# Mutations in a minibinder against a Bacteroidia ADP-ribosylglycohydrolase

The target, an ADP-ribosylglycohydrolase from Bacteroidia: MRGAIVGDILGSAFINSPQVTNNFQLLKPFSAYTDDTVLTISTADAILKNISYKDSIKEWTKKYPKAGYQSAFLEWALGNNPKEVYKSNGDGAARRVSPIGFAADSIEYAMIEAEKATIITHPTESKVKASQAYCGAIYLAKTGHKKTEIRDFLYKELGYQLPEKLSKDCAIKLNKRYESPVPCAIMAVLVAHNFEEAIRNAIWLDGPRNTISSIAGAVAQAYYKHIPKSIIRKSLSRLAPDLELVLSDFEDRYCDTIINNTKEEIKFNFH

The starting 66-residue minibinder: MEITVTKKELEEHRDEFEERLRSKFEKNFGKDEDRYNRVKDQVDDAIEDLIESTDDEDAGLTIEVK

This is the structural model for those sequences.
Amino acid sequence: MRGAIVGDILGSAFINSPQVTNNFQLLKPFSAYTDDTVLTISTADAILKNISYKDSIKEWTKKYPKAGYQSAFLEWALGNNPKEVYKSNGDGAARRVSPIGFAADSIEYAMIEAEKATIITHPTESKVKASQAYCGAIYLAKTGHKKTEIRDFLYKELGYQLPEKLSKDCAIKLNKRYESPVPCAIMAVLVAHNFEEAIRNAIWLDGPRNTISSIAGAVAQAYYKHIPKSIIRKSLSRLAPDLELVLSDFEDRYCDTIINNTKEEIKFNFH
Amino acid sequence: MEITVTKKELEEHRDEFEERLRSKFEKNFGKDEDRYNRVKDQVDDAIEDLIESTDDEDAGLTIEVK
């Protein structure tokens, strides 16, 4: 799930950008984690501690109340709303569920737990499907399934028909049709050749760039199993220490991602 | 291509170093934005290692690109 946090941080600098080219500097001075990262960590921590997703969301939101939540979500999470279920039509639930896909030992576990984590805030069928698509894609990717098999799962089990090619308006069209950024974020990975390209595709798309990049980052981590060290070091240095501790513990337990530099003909001599 | 920089230069004149790096890269390899961005990412990583590894302002980093 480290790729989800990397994607949130890298994508955050482009949230307000009207246009992005394919050739841009990934890390900006203003790159920072958002509520997407805090909520993803809350799901990872819930799995590590075997506690409810709901209790973990409320605990972590109290620790980081200024991470960028919608006001209704913040009011619910801080205990100001007595309702058991907070209902939203936003896209927030899927963005937090990536740890479920990495922790899953079966597709059935991924699908069931994705639903459980989603219905806390987003009980609609379209939002449940989006979380199941996200966690299911992560599970299939980490277990060595091909991109064609991931496309087949998305279509046959969830009704997601993805185009073969990526376009600037792809995110807007897919988000409207399926009521989630998940399909276009997965597509950004399916047309890529490595982790960095998947992130660049996600940022290049029009839409909620930190969220699209977070989802793409998680799926790309699961599929490529390799993240360049330069991307990780620079992006994750922005992470607060207790968020980093949960990330590290989760990654050590559930992830087999290789972190190294892309081979280049470069020598460094420190002196 | 070879370029050298000190911790002091990076702390006081980072933008000037980055202009030197791009200029020297383009002189040796032409305008190849994808390759430059990959080189720049690795250079940034090495710069962070230099800055974090020592308090010596005269410590430096030599970067060789083939």
């Amino acid at each position: 799930m480290r790729g989800a946090i990397v994607g949130d941080i890298l994508g955050s600098a482009f949230i307000n950008s009207p246009q992005v080219t394919n050739n841009f500097q990934l890390l900006k001075p203003f790159s920072a984690y958002t509520d997407d990262t805090v909520l993803t960590i809350s799901t990872a921590d819930a799995i590590l501690k075997n506690i409810s997703y709901k209790d973990s969301i409320k605990e972590w939101t109290k620790k980081y109340p200024k991470a960028g939540y919608q006001s209704a979500f913040l009011e619910w999470a801080l205990g100001n709303n007595p309702k058991e279920v907070y209902k939203s039509n936003g896209d927030g639930a899927a963005r937090r569920v990536s740890p479920i896909g990495f922790a899953a030992d079966s597709i059935e576990y991924a699908m069931i737990e994705a639903e459980k984590a989603t219905i806390i805030t987003h009980p609609t069928e379209s939002k449940v499907k989006a979380s199941q698509a996200y966690c299911g894609a992560i599970y299939l990717a980490k277990t060595g399934h091909k991109k064609t098999e991931i496309r087949d799962f998305l279509y046959k089990e969830l009704g997601y028909q993805l185009p073969e090619k990526l376009s600037k308006d792809c995110a807007i069209k897919l988000n409207k049709r399926y009521e989630s950024p998940v399909p276009c974020a997965i597509m950004a990975v399916l047309v890529a050749h490595n982790f960095e390209e998947a992130i660049r595709n996600a940022i290049w798309l029009d839409g909620p760039r930190n969220t699209i990049s977070s989802i793409a980052g998680a799926v790309a981590q699961a599929y490529y199993k390799h993240i360049p060290k330069s991307i990780i070091r620079k992006s994750l240095s922005r992470l607060a220490p207790d968020l980093e501790l949960v990330l590290s513990d989760f990654e050590d337990r559930y992830c087999d991602t290789i972190i190294n530099n892309t081979k280049e003909e470069i020598k460094f001599n420190f002196h | 291509m070879e370029i050298t920089v000190t911790k002091k230069e990076l702390e006081e004149h980072r933008d000037e170093f980055e202009e030197r790096l791009r200029s020297k890269f383009e002189k040796n390899f032409g305008k190849d934005e994808d390759r430059y961005n990959r080189v720049k990412d690795q250079v940034d990583d090495a710069i962070e290692d230099l800055i974090e590894s020592t308090d010596d302002e005269d410590a430096g980093l030599t970067i060789e690109v083939k």

The site centred on the target's C-terminal strand. The binder's second strand and final residue, Gly60 to Lys66, paired with it through backbone hydrogen bonds, while the binder's third helix covered the hydrophobic target residues Ile266, Phe268 and Phe270.

All structures and outcomes here were predicted computationally, and binding was never measured. Each mutant was built from the best design so far, called the reference, and compared with it.

## Lys66→Arg

Lys66→Arg, at the binder's C-terminus, left the modelled interaction about the same and was not kept. The backbone hydrogen bond to target Glu265 persisted. Arginine no longer placed its positive charge near target Lys267, but this brought no evident benefit.

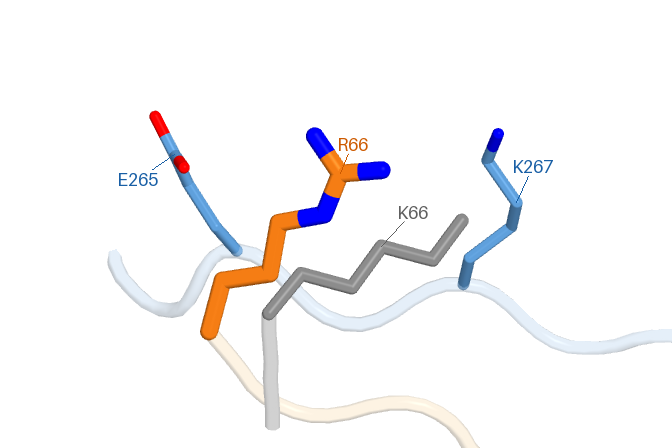
Lys66→Arg beside target Glu265 and Lys267, with the old side chain gray, the new one orange and target residues blue. Dashes in these pictures mark polar contacts in a single prediction; the text goes by what most predictions agree on, which may be fewer bonds.

## Gln42→Ile

Gln42→Ile, in the third helix, made the modelled interaction much stronger and gave a new reference. Glutamine had touched target Glu264, Ile266 and Phe268; isoleucine kept the latter two and reached His226. A branched, nonpolar side chain probably suited this hydrophobic surface better. The binder also shifted: its Asn37 met target His193, and its Asp45 traded a salt bridge with Arg233 for hydrogen bonds to His226 and the Lys229 backbone.

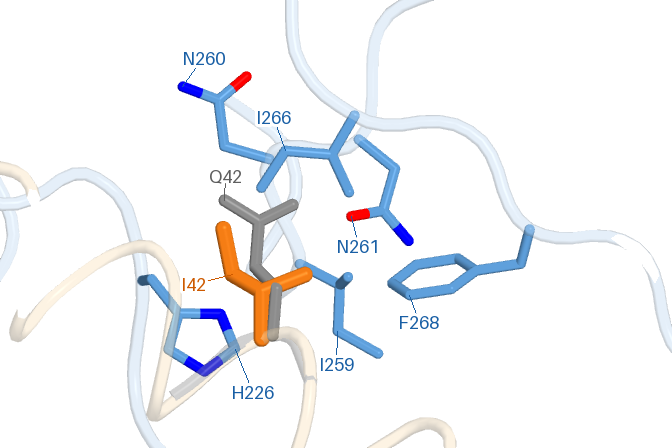
Gln42→Ile near target His226, Ile266 and Phe268, with the old binder laid onto the new pose.

## Asp41→Glu

Asp41→Glu, in the same helix, was strongly disfavored by the calculation. Aspartate had rested against target Pro228. The longer glutamate also reached Asn194 and His226 and hydrogen-bonded to the Glu196 backbone, added contacts that left the decline unexplained.

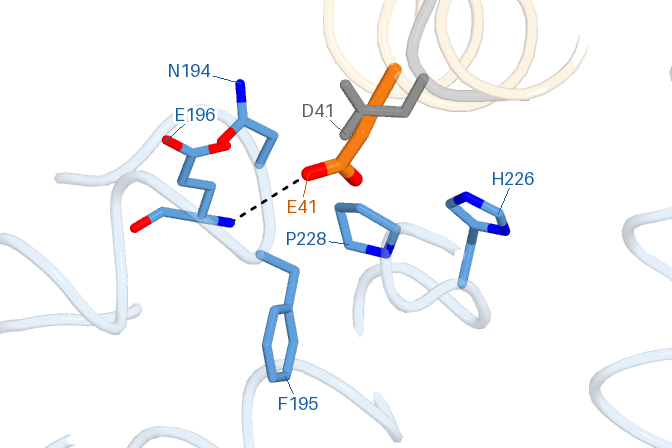
Asp41→Glu with target Asn194, Glu196, His226 and Pro228.

## Asp45→Asn

With Asp45→Asn, a helical turn further on, the modelled interaction became much weaker. Aspartate had hydrogen-bonded to target His226 and the Lys229 backbone, whereas the mutant could not be placed reliably. Asparagine is similar in size, so the negative charge or the second acceptor oxygen probably mattered.

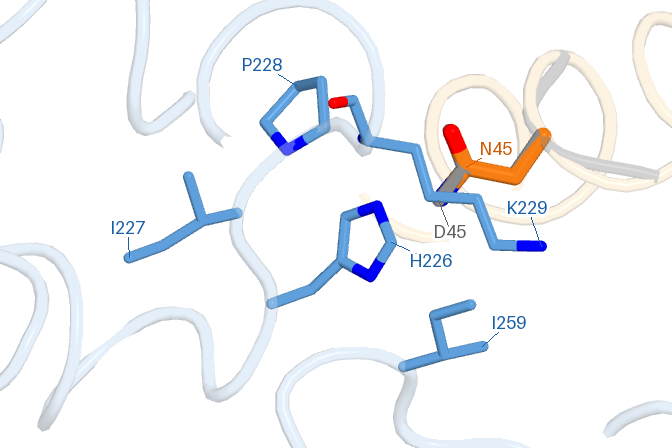
Asp45→Asn laid onto the reference pose, near target His226 and Lys229.

## Glu64→Met

The calculation strongly disfavored Glu64→Met, in the binder's second strand. Methionine preserved the backbone hydrogen bond to target Lys267 and added packing against that residue. These contacts did not account for the result.

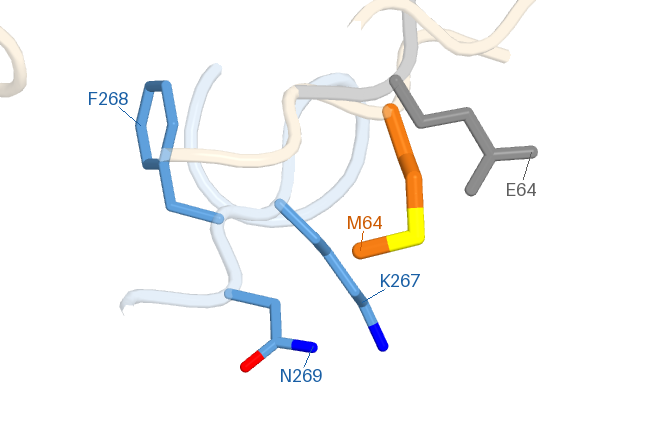
Glu64→Met with target Lys267, Phe268 and Asn269.

## Leu50→Phe

Leu50→Phe, late in the third helix, made little difference to the modelled interaction, so leucine stayed. Both side chains lay against target Phe270, which apparently accepted an aliphatic or an aromatic neighbour.

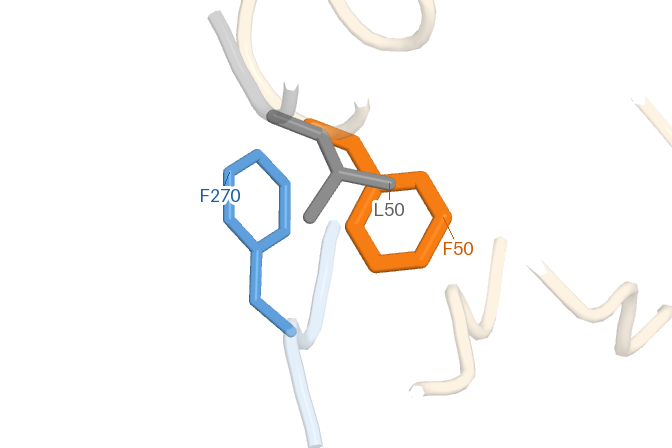
Leu50→Phe beside target Phe270.

## Glu48→Arg and Asp49→Glu

Together, Glu48→Arg and Asp49→Glu in the third helix greatly weakened the modelled interaction. Glu48 had only grazed target Ser230 and Arg233, while Asp49 had formed a salt bridge with Lys229 and touched Phe270. The mutant's placement was uncertain. Arginine may have been repelled by this basic patch, or the longer acid may have fitted poorly; neither was tried alone.

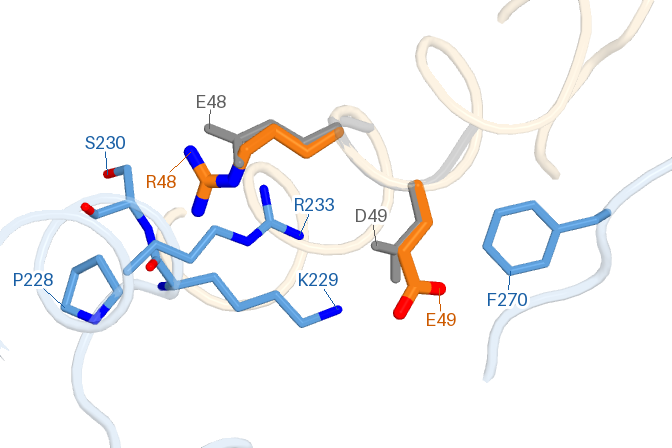
Glu48→Arg and Asp49→Glu laid onto the reference pose, near target Lys229, Arg233 and Phe270.

## Asn37→Gly

The calculation strongly favored Asn37→Gly, early in the third helix, and this mutant became the reference. Asparagine had leaned on target His193, whereas glycine made only slight contact with His193 and Asn194. Binder Glu33 now met His193, and binder Asp34 hydrogen-bonded to it and touched Lys147. Although glycine usually costs helix stability, removing the side chain may have let this end of the helix settle closer.

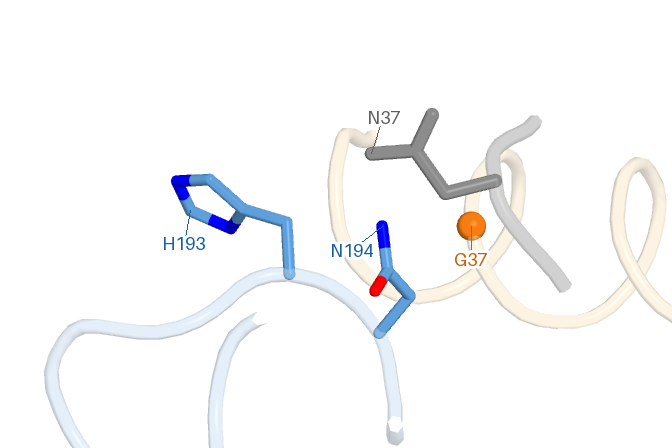
Asn37→Gly with target His193 and Asn194.

## Lys27→Glu

Lys27→Glu, in the second helix, was essentially neutral in the calculation and was not adopted. Neither residue made lasting contact with the target, which probably explained why the charge reversal mattered so little.

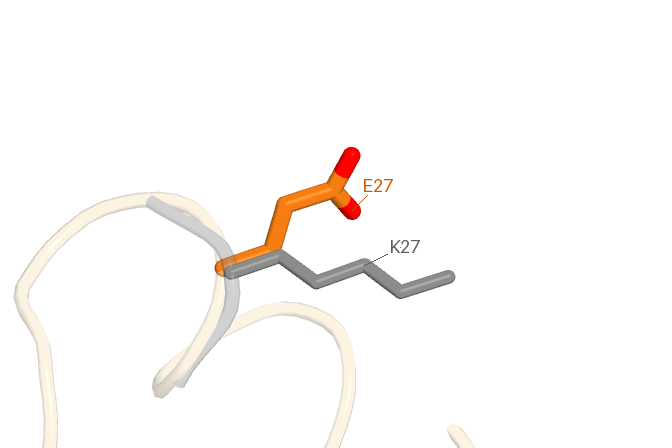
Lys27→Glu, with no target residue close enough to be drawn.

## Glu33→Gln and Glu64→Lys

The modelled interaction held steady with Glu33→Gln in the third helix and Glu64→Lys in the second strand, and neither was retained. Gln33 still touched target His193, and Lys64 kept the backbone hydrogen bond to Lys267. Neither contact seemed to require a negative charge.

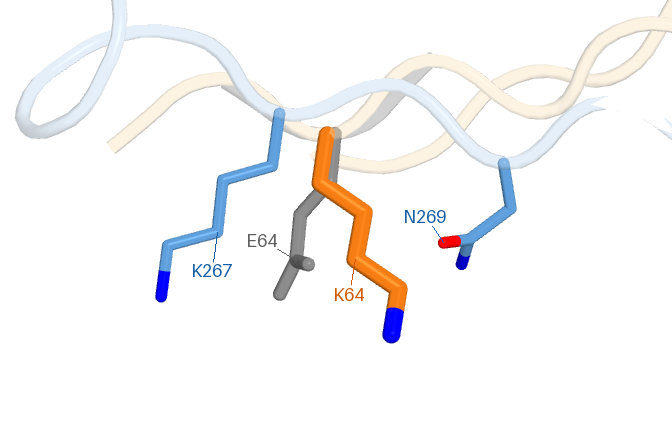
Glu64→Lys with target Lys267 and Asn269.

## Ala59→Asn

Ala59→Asn, in the loop before the second strand, made the modelled interaction weaker. Alanine had just brushed target His271, and asparagine lay more fully against it. The contacts offered no clear reason for the loss.

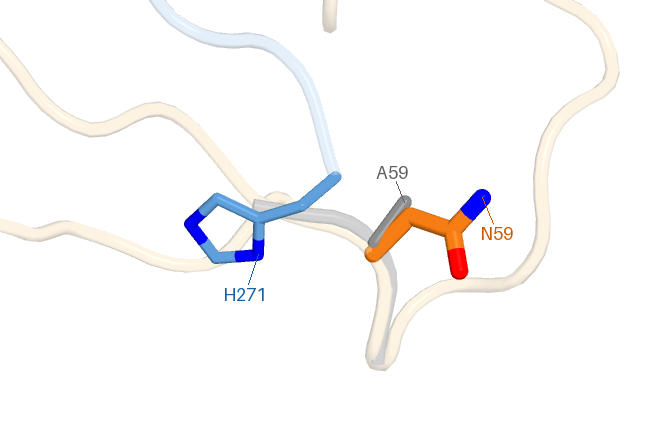
Ala59→Asn beside target His271.

## Asp34→Ile and Val39→Ser

Asp34→Ile and Val39→Ser, both in the third helix, were heavily disfavored by the calculation, and no dependable pose emerged. Asp34 had formed a salt bridge with target Lys147 and hydrogen bonds to His193, Tyr223 and Tyr224, none of which an isoleucine side chain can make. Val39 had covered target Ile266, a role less suited to small, polar serine. Either mutation, or both, could have been responsible.

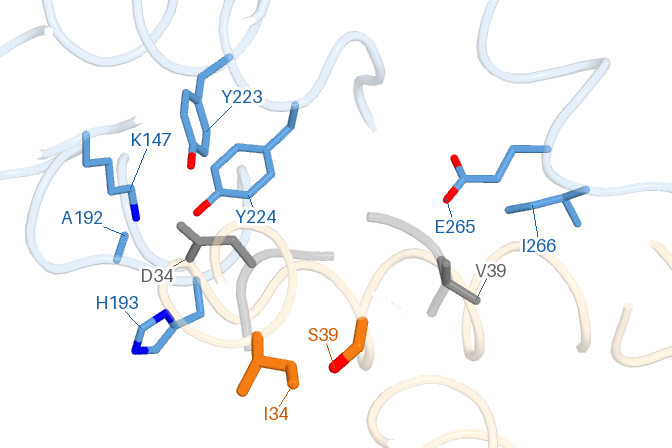
Asp34→Ile and Val39→Ser laid onto the reference pose, near target Lys147, His193, Tyr223, Tyr224 and Ile266.

## Ala46→Met

Ala46→Met, midway along the third helix, left the modelled interaction much weaker. Alanine had sat against target Phe268, and methionine extended to Phe270 as well. Elsewhere, binder Asp41 gained contacts with Asn194 and His226, but binder Asp34 lost its salt bridge to Lys147 and its hydrogen bond to Tyr223. The extra bulk may have altered how the helix sat, at a cost several turns away.

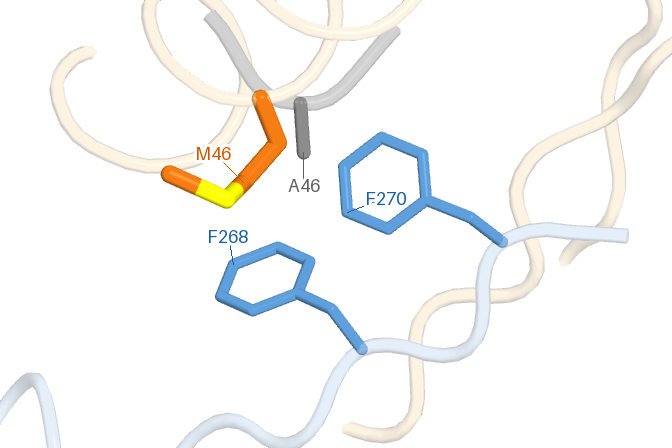
Ala46→Met with target Phe268 and Phe270.

## Ile42→His and Glu64→Arg

Combining Ile42→His in the helix with Glu64→Arg in the strand sharply weakened the modelled interaction and left the pose unresolved. Ile42 had nestled among target His226, Ile266 and Phe268, while Glu64 had bonded to Lys267 through its backbone. Polar histidine on a hydrophobic surface was a plausible cause, but arginine could also have contributed.

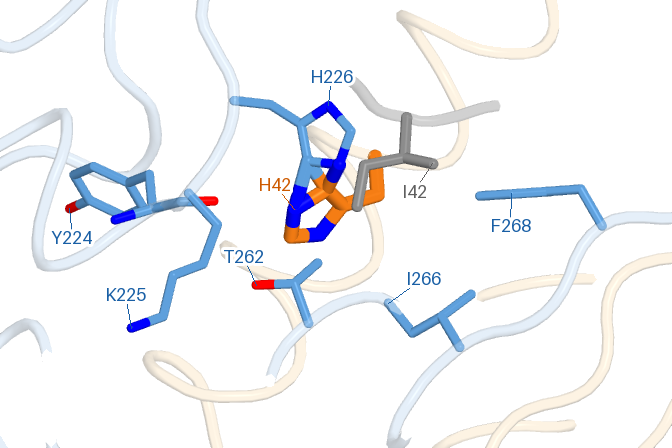
Ile42→His with target His226, Thr262, Ile266 and Phe268.

## Asp41→Asn

Asp41→Asn, in the third helix, was strongly disfavored by the calculation. Aspartate had touched only target Pro228, yet the mutant had no reliable placement. Since glutamate had also fared badly, both length and charge may have mattered, though that contact did not reveal why.

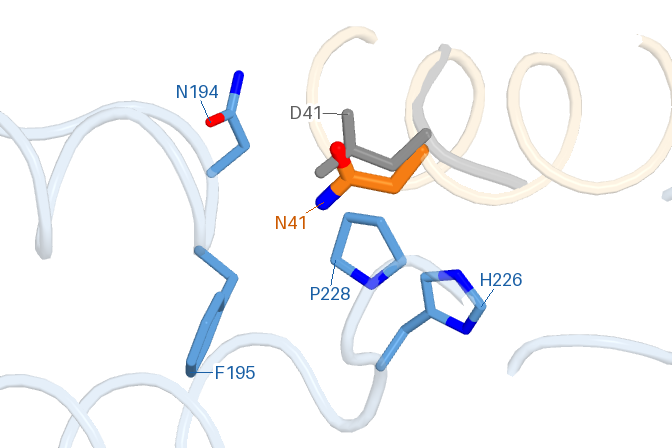
Asp41→Asn near target Asn194, His226 and Pro228.

## Ala46→Gly and Leu50→Phe

With Ala46→Gly and Leu50→Phe in the third helix, the modelled interaction became stronger, and both entered the reference. Where alanine had pressed on target Phe268, glycine only skimmed Phe268 and Phe270. Phe50 kept leucine's contact with Phe270, which binder Ser53 now reached and binder Asp49 no longer touched. Leu50→Phe alone had been neutral in an earlier reference, suggesting that the room left by glycine helped, by itself or together with the larger ring.

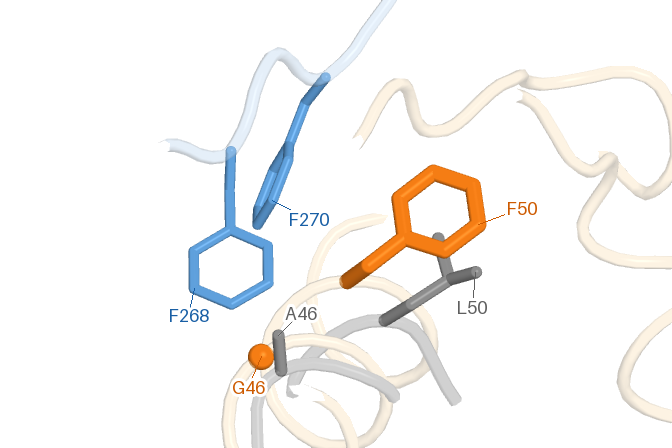
Ala46→Gly and Leu50→Phe with target Phe268 and Phe270.

## Arg35→Thr

Arg35→Thr, early in the third helix, made the modelled interaction much weaker. Arginine had formed a salt bridge with target Glu265, whereas short, neutral threonine scarcely reached Glu264. Binder Arg38 also lost its bridge to Glu265, so the decline probably reflected lost charge pairing there.

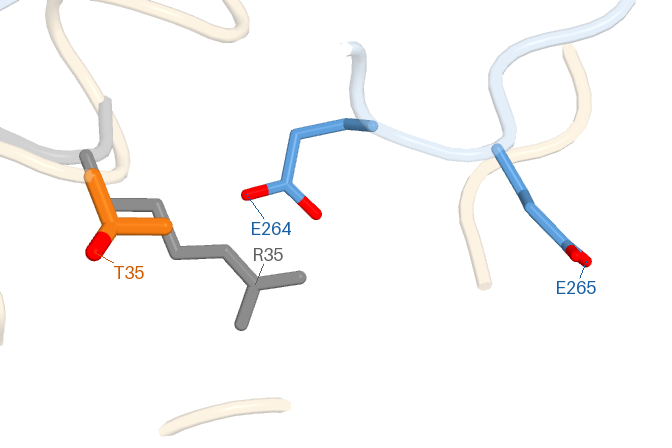
Arg35→Thr with target Glu264 and Glu265.

## Gln42→Ile, Asn37→Gly, Ala46→Gly and Leu50→Phe together

The best design carried these four mutations, all in the third helix. The calculation strongly favored it over the start and predicted its interface with confidence.

Its sequence: MEITVTKKELEEHRDEFEERLRSKFEKNFGKDEDRYGRVKDIVDDGIEDFIESTDDEDAGLTIEVK

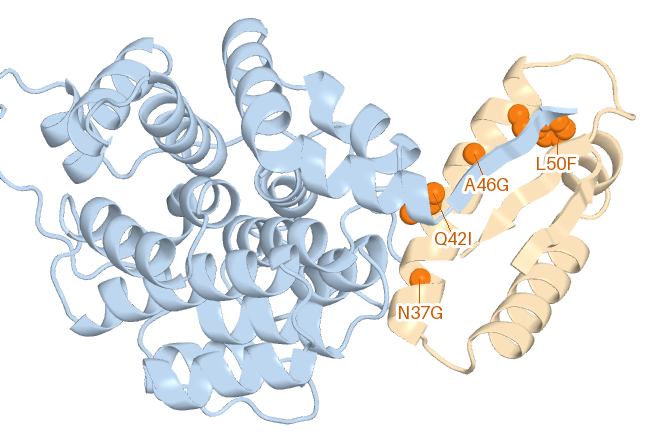
The whole final complex, with the target pale blue, the binder pale orange and side chains that differ from the start as orange spheres.

## What the predictions favored against this target

The favored binder paired its residues 60 to 66 with the target's C-terminal strand. It covered target Ile266, Phe268 and Phe270 with nonpolar side chains from Val39, Ile42, Phe50, Leu61, Ile63 and Val65. Isoleucine was much preferred to glutamine at binder position 42. Glycine was favored at 37 and, alongside Phe50, at 46, probably because the helix needed clearance there.

Charged binder residues surrounded this core. Asp34 engaged target Lys147, His193, Tyr223 and Tyr224, and Asp45 hydrogen-bonded to His226 and the Lys229 backbone. Binder Glu48 and Asp49 paired with target Arg233 and Lys229 respectively, and binder Arg35 and Arg38 with Glu265. At binder position 41, beside target Pro228, aspartate outperformed both of its close relatives.

On the binder, the predictions argued against neutralizing Asp41 or Asp45, giving up the Arg35 salt bridge, or introducing methionine at 46 or 64 or asparagine at 59. The paired changes at 34 and 39, 48 and 49, and 42 and 64 were also disfavored, without implicating either member alone. Extra contacts were a poor guide by themselves: the predictions favored a close nonpolar fit that preserved the surrounding polar network.